# Side chains at a minibinder interface

The target is a putative 3-demethylubiquinone-9 3-methyltransferase (glyoxalase superfamily) from Chitinophagaceae, or possibly one domain of it: MQKLNSQKLTTMLCFNGKAEEAVKFYKDLFPGTTVGNELRAGDNGPAPKGTLITASFNIFGQDFVALNFGPQGQFNDSVSFVIPAETQEDIDKYWNALTSDGGQESMCGWCKDKFGLSWQVTPPRLIELITHKDPAKAGAAMQAMMKMKKIVLADLEAAVSAA

The starting minibinder has 78 residues: MTLYELAAEAARGNDAFLKHTMKKMAKVYEAVEERDPDAADRLIEELEELLRSNGVSEEEIREIIDALEEEFGYRRRR

Predicted starting complex, target first:
Amino acid sequence: MQKLNSQKLTTMLCFNGKAEEAVKFYKDLFPGTTVGNELRAGDNGPAPKGTLITASFNIFGQDFVALNFGPQGQFNDSVSFVIPAETQEDIDKYWNALTSDGGQESMCGWCKDKFGLSWQVTPPRLIELITHKDPAKAGAAMQAMMKMKKIVLADLEAAVSAA
Amino acid sequence: MTLYELAAEAARGNDAFLKHTMKKMAKVYEAVEERDPDAADRLIEELEELLRSNGVSEEEIREIIDALEEEFGYRRRR
């Protein structure tokens, strides 16, 4: 198979002591996630032996490295990852997991996980509905979306059908 | 024109910008429903800046904010 471009960026995620927990969380949540090279503390460093220093992992074909940067690093919502969950089952799965146990809901499919990383759990169908060629239907979809935290496809479809 | 028609027109087919504009408007709605006028006023300013930094004209911004205030039953203080 031909590769068009073999250069890829790697996203470095800096956690406050929680890198190993985060990698396990993402591996359990996202189908097909792989964990690659891990670097762990040996006997002669400042961290206890076996402490995770870095771990590479891949979610949906995208490469990451997790490390602990210390208490001063914080995520913000100027960076977010968009999960194009296609079904309500997938939307519910990702939303419930990301917003549980210290995560936070926000509007229009935005949320933060318990590590503070920002996500958008939004189906491709959402864009289709809010950009519907019929302005009344697009407006109805937008009005319904504006009142949601988790995206509920049935409510969007009902709003569009009634318009 | 409705708020939603104005937002769609301002987006000029940029789906990501429309989606982000919708989120900002939803944050304003949430602040109004929670009866938090300081947050609502700040979020309206953030929406104006989002629109402005993406090339939306001052006249279009004014139309959008007027429609938003009517739709949400809220008037920015001043």

The site combines a hydrophobic helical surface (target Ile127, Ile130, Met142, Met145 and Met146) with strand residues Met107 and Trp110 and charged loop residues Asp77 and Lys149. The binder's helix 2 supplies most contacts, helped by helices 1 and 4. All structures and effects here come from computational prediction, not measurement.

Each mutant is made from, and compared with, the parent sequence, meaning the best design so far. Swaps always name binder residues.

## Helix 2 and its neighbours

What is the verdict on Leu18Phe, Ala26Leu and Tyr29Pro together?

Result: Predicted to be highly detrimental. In the parent, binder Leu18 meets target Ile130, Ala26 meets target Met107 and Met146, and Tyr29 meets target Lys147. The mutant cannot be placed reliably. Proline may disrupt helix 2, and the larger side chains may crowd the interface.

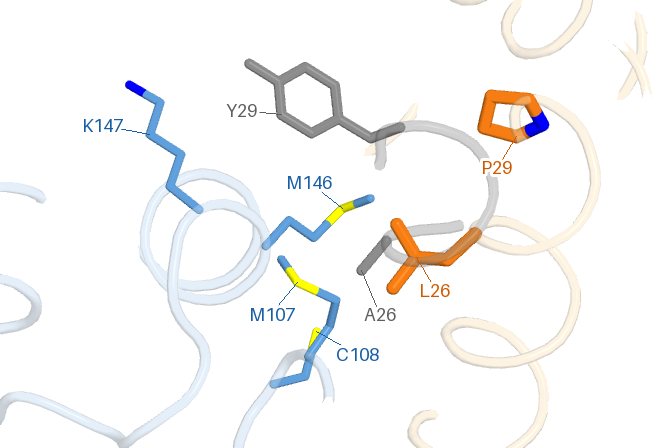
Ala26Leu and Tyr29Pro near target Met107, Met146 and Lys147, with old side chains gray, new ones orange and target residues blue. In every panel, a dashed line is a polar contact in that particular model; the description keeps to bonds found in a majority of the models.

Is the Lys23Asp, Met25Leu, Tyr29Ile and Glu30His mutant a gain, a loss or neutral for binding?

Result: A predicted loss. The salt bridges to target Asp77 and Lys149 disappear, as do binder Lys19's hydrogen bonds to target Gln120 and Thr122. The new Asp23 hydrogen-bonds to target Trp110, but an acid may be unwelcome near target Asp77.

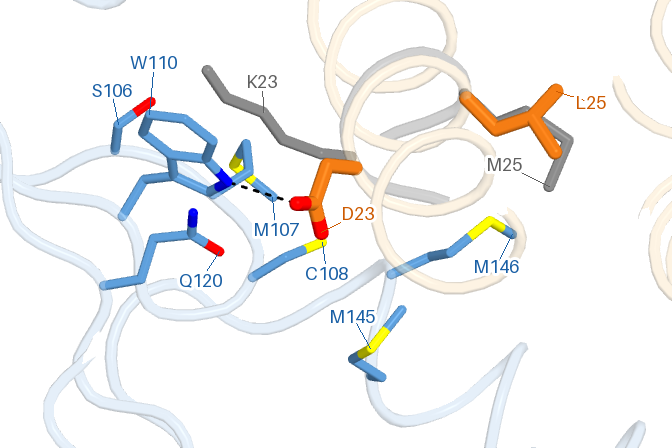
Lys23Asp and Met25Leu with target Trp110 and Met146.

Do Leu18Pro, Tyr29Phe and Phe72Val strengthen binding?

Result: No, predicted binding gets much weaker. The original side chains rest against target Ile130, Lys147 and Met146, respectively, and no dependable complex emerges without them. Proline lacks the backbone hydrogen a helix needs, making it a plausible culprit.

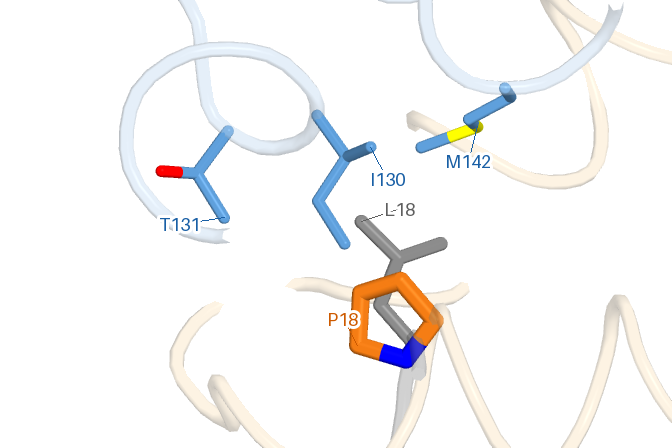
Leu18Pro beside target Ile130, Thr131 and Met142.

Do Tyr4Met, Leu18Phe, Lys27Glu and Tyr29Met make the binder stickier?

Result: No, it is predicted to be far less sticky. Binder Met4 loses target Gly139, while binder positions 27 and 30 loosen their hold on target Met107. The new Phe18 reaches additional target residues, Thr131 and Met142, so broader contact at one position does not guarantee a better design.

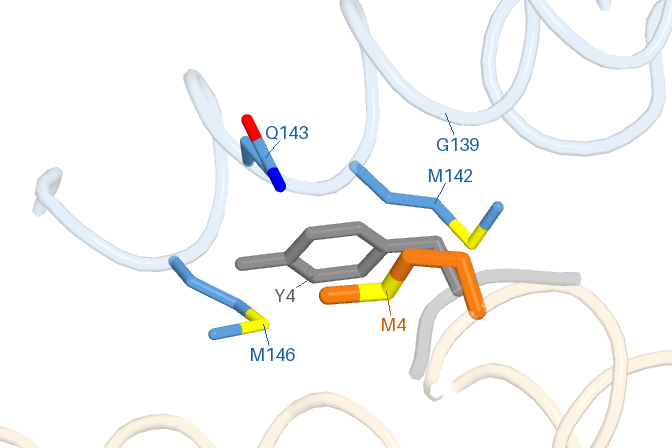
Tyr4Met against target Gly139, Met142, Gln143 and Met146.

## The methionine patch and its polar edges

Should I expect Ala26Gly to leave binding intact, or change it?

Result: Change it, for the better, in the prediction. Alanine presses on target Met107 and Met146, whereas glycine only grazes them, and binder Met22 and Tyr29 now reach target Met146. Glycine usually destabilizes helices, but removing the methyl group may let this one settle closer. Gly26 enters the parent sequence.

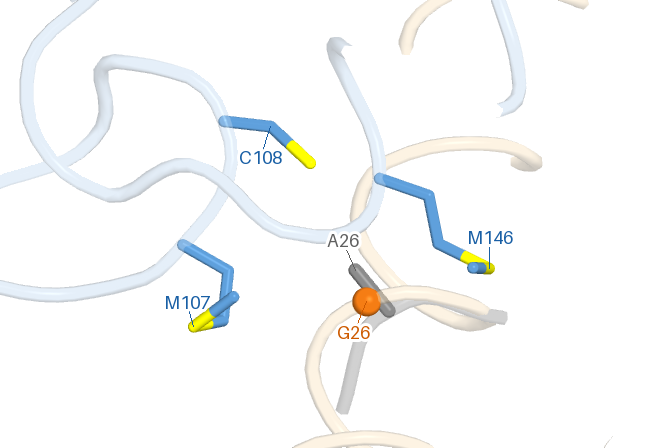
Ala26Gly facing target Met107, Cys108 and Met146.

What is the verdict on Met22Glu?

Result: Strongly detrimental, as modelled. Binder Met22 nestles among target Met142, Met145 and Met146, and the mutant has no convincing bound arrangement. Burying a charge among these nonpolar side chains probably costs too much.

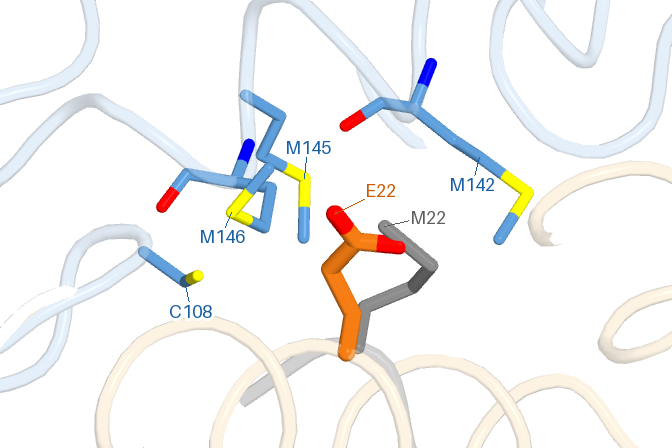
Met22Glu among target Met142, Met145 and Met146.

Do Asp15Asn, Lys19Asn and Glu71Leu amount to a gain, a loss or no change?

Result: A large predicted loss. In the parent, binder Asp15 touches target Ile127, Lys19 hydrogen-bonds to target Gln120 and Thr122, and Glu71 hydrogen-bonds to target Gln143. Asparagine has less reach than lysine, and leucine's side chain cannot hydrogen-bond, but the mutant's placement is too uncertain to show what matters.

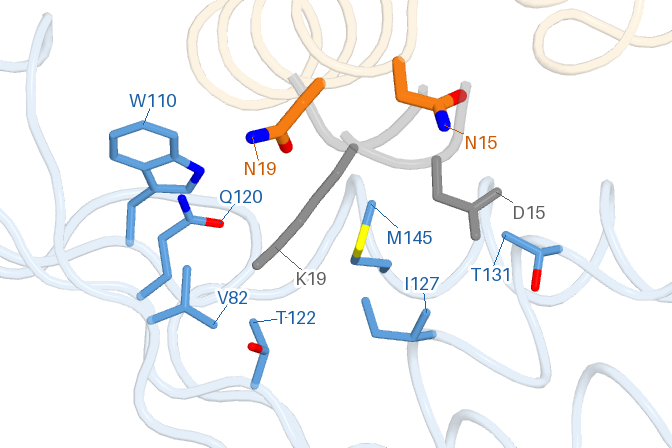
Lys19Asn and Asp15Asn near target Gln120, Thr122 and Ile127.

Does Glu30Tyr strengthen binding?

Result: No, computed binding gets weaker. Tyrosine lies against target Met107 and Lys149 but cannot reproduce glutamate's salt bridge to that lysine. Either the missing negative charge or the ring's bulk could be responsible.

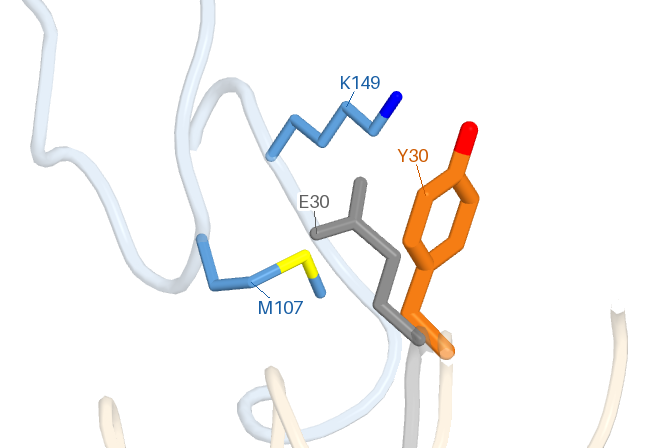
Glu30Tyr beside target Met107 and Lys149.

Does Gly26Ser make the binder stickier?

Result: No, less sticky by prediction. Serine restores packing against target Met107 and Met146, while binder Met22 loses target Met146. This resembles the alanine arrangement, suggesting that even a small side chain props the surfaces apart.

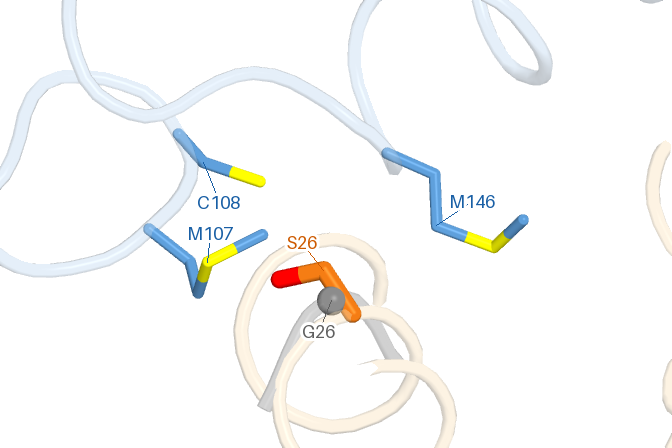
Gly26Ser facing target Met107, Cys108 and Met146.

## The target's helical face

Should I expect Tyr4Phe, Ala8Arg, Lys19Met and Phe72Leu to preserve binding, or change it?

Result: Expect a change for the better. Binder Arg8 hydrogen-bonds to the backbone of target Thr131 and His132, beyond alanine's reach. Binder Met19 trades lysine's hydrogen bonds for nonpolar packing with target Leu126, Ile127 and Met145. Target Met146 gains contact with binder Phe4 but is only brushed by Leu72. Backbone anchoring and a better hydrophobic match may both help, though neither is isolated. All four swaps join the parent sequence.

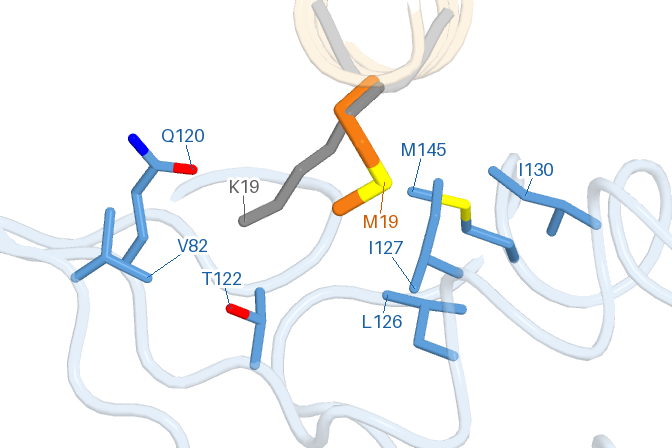
Lys19Met near target Thr122, Leu126, Ile127 and Met145.

What is the verdict on Phe4Leu, Met25Phe and Glu30Asp?

Result: Very detrimental to predicted binding. The smaller Leu4 loses target Gln143 and Met146, and binder Arg8 lets go of target Thr131, suggesting that helix 1 is less well seated. Binder Phe25 still meets target Met146, while Asp30 lacks the salt bridge to target Lys149.

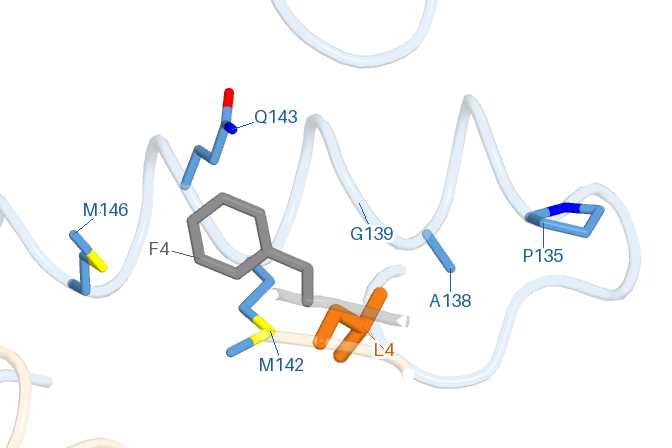
Phe4Leu against target Gly139, Met142, Gln143 and Met146.

Is the Asp15Glu, Met19Glu, Met22Phe and Lys27Gly mutant a gain, a loss or neutral?

Result: A large computed loss. Binder positions 19 and 22 both lose target Met145, and positions 15 and 19 leave target Ile127. Binder Phe4 shifts toward target Pro135 and Ala138. A charge and a rigid ring may fit poorly where two flexible methionines sat.

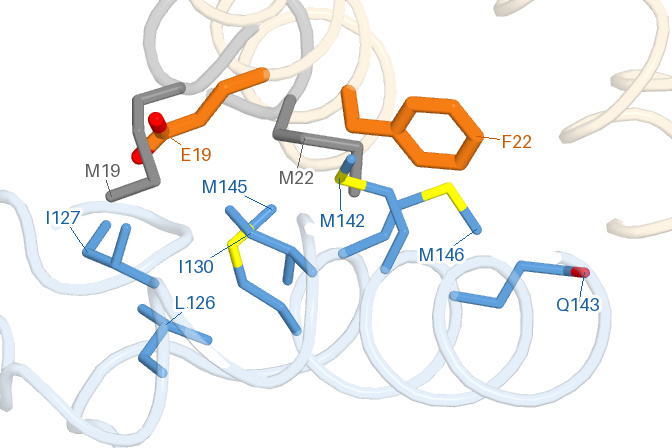
Met22Phe and Met19Glu with target Ile127, Ile130, Met142 and Met145.

Do Leu3Asn, Arg8Gly, Leu18Phe and Gly26Phe strengthen binding?

Result: No, modelled binding is far weaker. No trustworthy complex is found. Glycine removes the arginine that bonds to the target backbone, and a ring at binder position 26 probably collides with target Met107 and Met146.

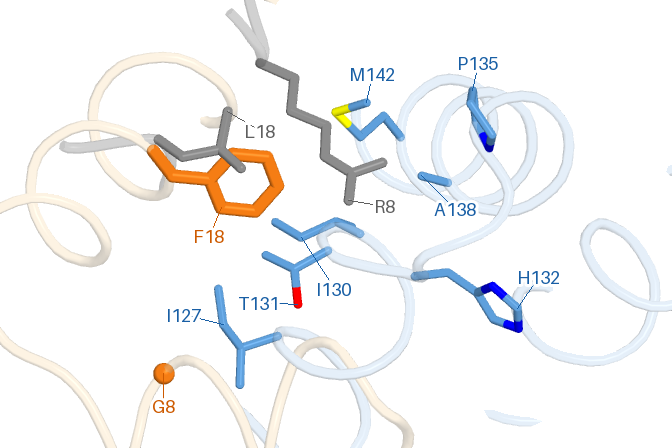
Arg8Gly and Leu18Phe, overlaid on the parent's pose, near target Ile130, Thr131 and His132.

## Along helix 2 and the adjoining loop

Do Asp15Ser, Met22Leu, Lys23Ser and Lys27His make the binder stickier?

Result: No, it is expected to be less sticky. Binder Leu22 gains target Ile130 but loses Met146, and the salt bridge to target Asp77 goes. New hydrogen bonds from binder Ser23 to target Trp110 and binder His27 to target Ser106 apparently do not compensate.

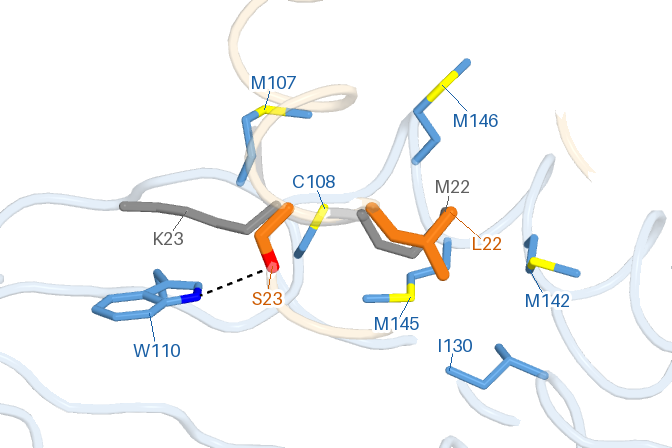
Met22Leu and Lys23Ser with target Trp110, Ile130, Met142 and Met146.

Should I expect Arg35Gly to leave binding intact, or change it?

Result: Leave it about intact, by prediction. Neither side chain at this binder loop position makes lasting contact with the target, which probably explains the tolerance. The parent sequence keeps Arg35.

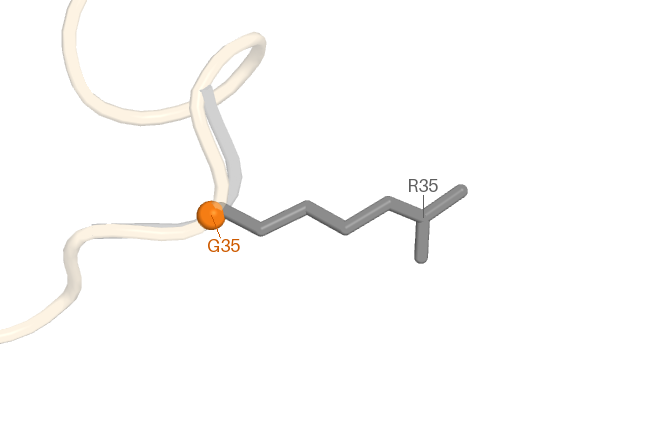
Arg35Gly, with no target residue close enough to draw.

What is the verdict on Asp15Leu, Met25Ala and Asp66Glu?

Result: Predicted to be severely detrimental. Binder Leu15 adds target Ile130, which binder Leu18 gives up, and binder Met19 loses target Leu126. The new Ala25 still touches target Met146, and binder position 66 stays out of contact. These modest rearrangements do not readily explain so large a drop.

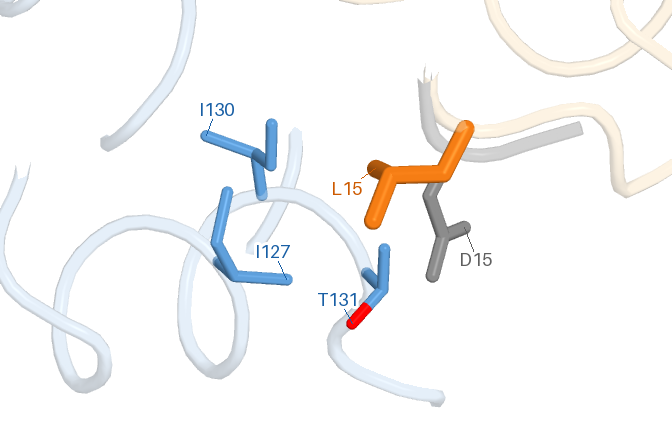
Asp15Leu beside target Ile127, Ile130 and Thr131.

Do Lys23Ala, Gly26Pro, Leu68Met and Glu71Asp count as a gain, a loss or neutral?

Result: A large loss in predicted binding. The mutant has no reliable docking position. Alanine cannot replace lysine's salt bridge to target Asp77, the shorter Asp71 may miss target Gln143, and proline could distort helix 2 where it passes close to the target.

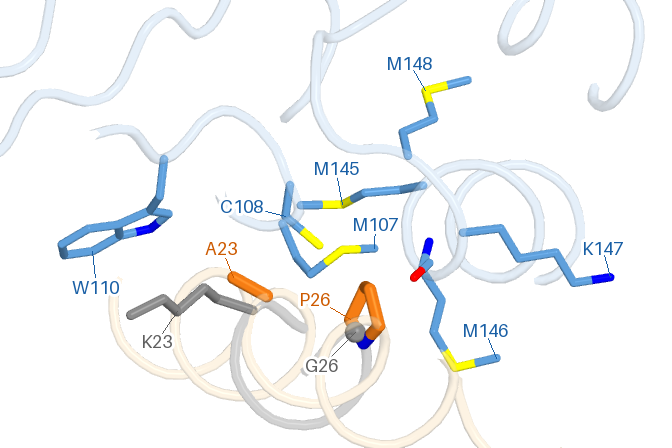
Lys23Ala and Gly26Pro, overlaid on the parent's pose, near target Met107, Trp110 and Met146.

Do Met25Leu, Lys27Glu and Glu30Asp strengthen binding?

Result: Yes, they strengthen predicted binding. Binder Leu25 keeps target Met146, binder Tyr29 regains it, and both acids rest on target Met107. The salt bridge to target Lys149 is lost, so it is dispensable here. Each swap also occurs in an earlier losing mutant, suggesting that the surrounding sequence matters. The contacts do not single out a cause, and all three swaps are kept.

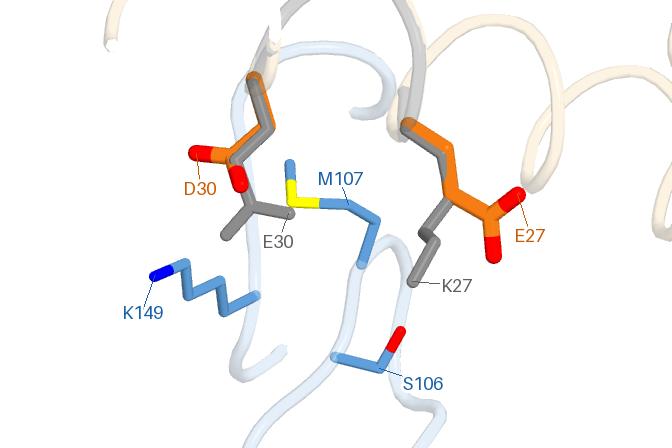
Glu30Asp and Lys27Glu near target Ser106, Met107 and Lys149.

## The whole interface

The best design carries Tyr4Phe, Ala8Arg, Lys19Met, Met25Leu, Ala26Gly, Lys27Glu, Glu30Asp and Phe72Leu. Its interface is confidently modelled, and it is predicted to bind far better than the start: MTLFELAREAARGNDAFLMHTMKKLGEVYDAVEERDPDAADRLIEELEELLRSNGVSEEEIREIIDALEEELGYRRRR

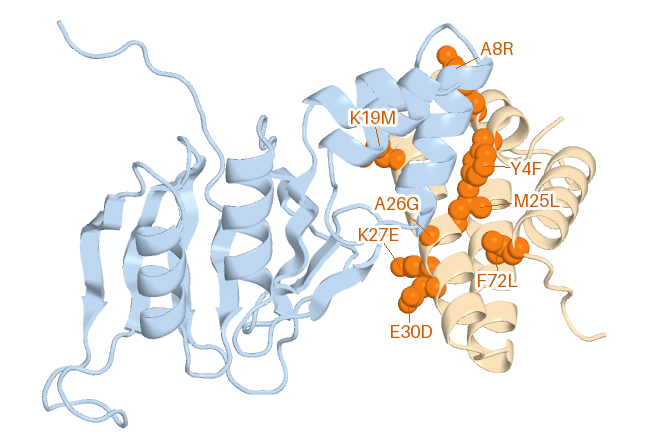
The final complex, with the target pale blue, the binder pale orange and side chains that differ from the start as orange spheres.

The predictions favor close hydrophobic packing against the target's methionines. Single swaps give the clearest evidence: methionine over glutamate at binder position 22, glycine over alanine or serine at 26, and glutamate over tyrosine at 30, where aspartate also serves in the best design.

Combined swaps suggest, less firmly, an aromatic ring at binder position 4, arginine at 8 to reach the target backbone, and nonpolar Leu18, Met19 and Leu25, with Tyr29 helping to cover target Met146. At the edges, the favored design keeps binder Asp15 against target Ile127, Lys23 paired with target Asp77, and Glu71 bonded to target Gln143.

The predictions discourage acids in the hydrophobic patch and added bulk at binder position 26. Proline in helix 2 and phenylalanine at binder position 18 also look risky, although both appear only alongside other swaps.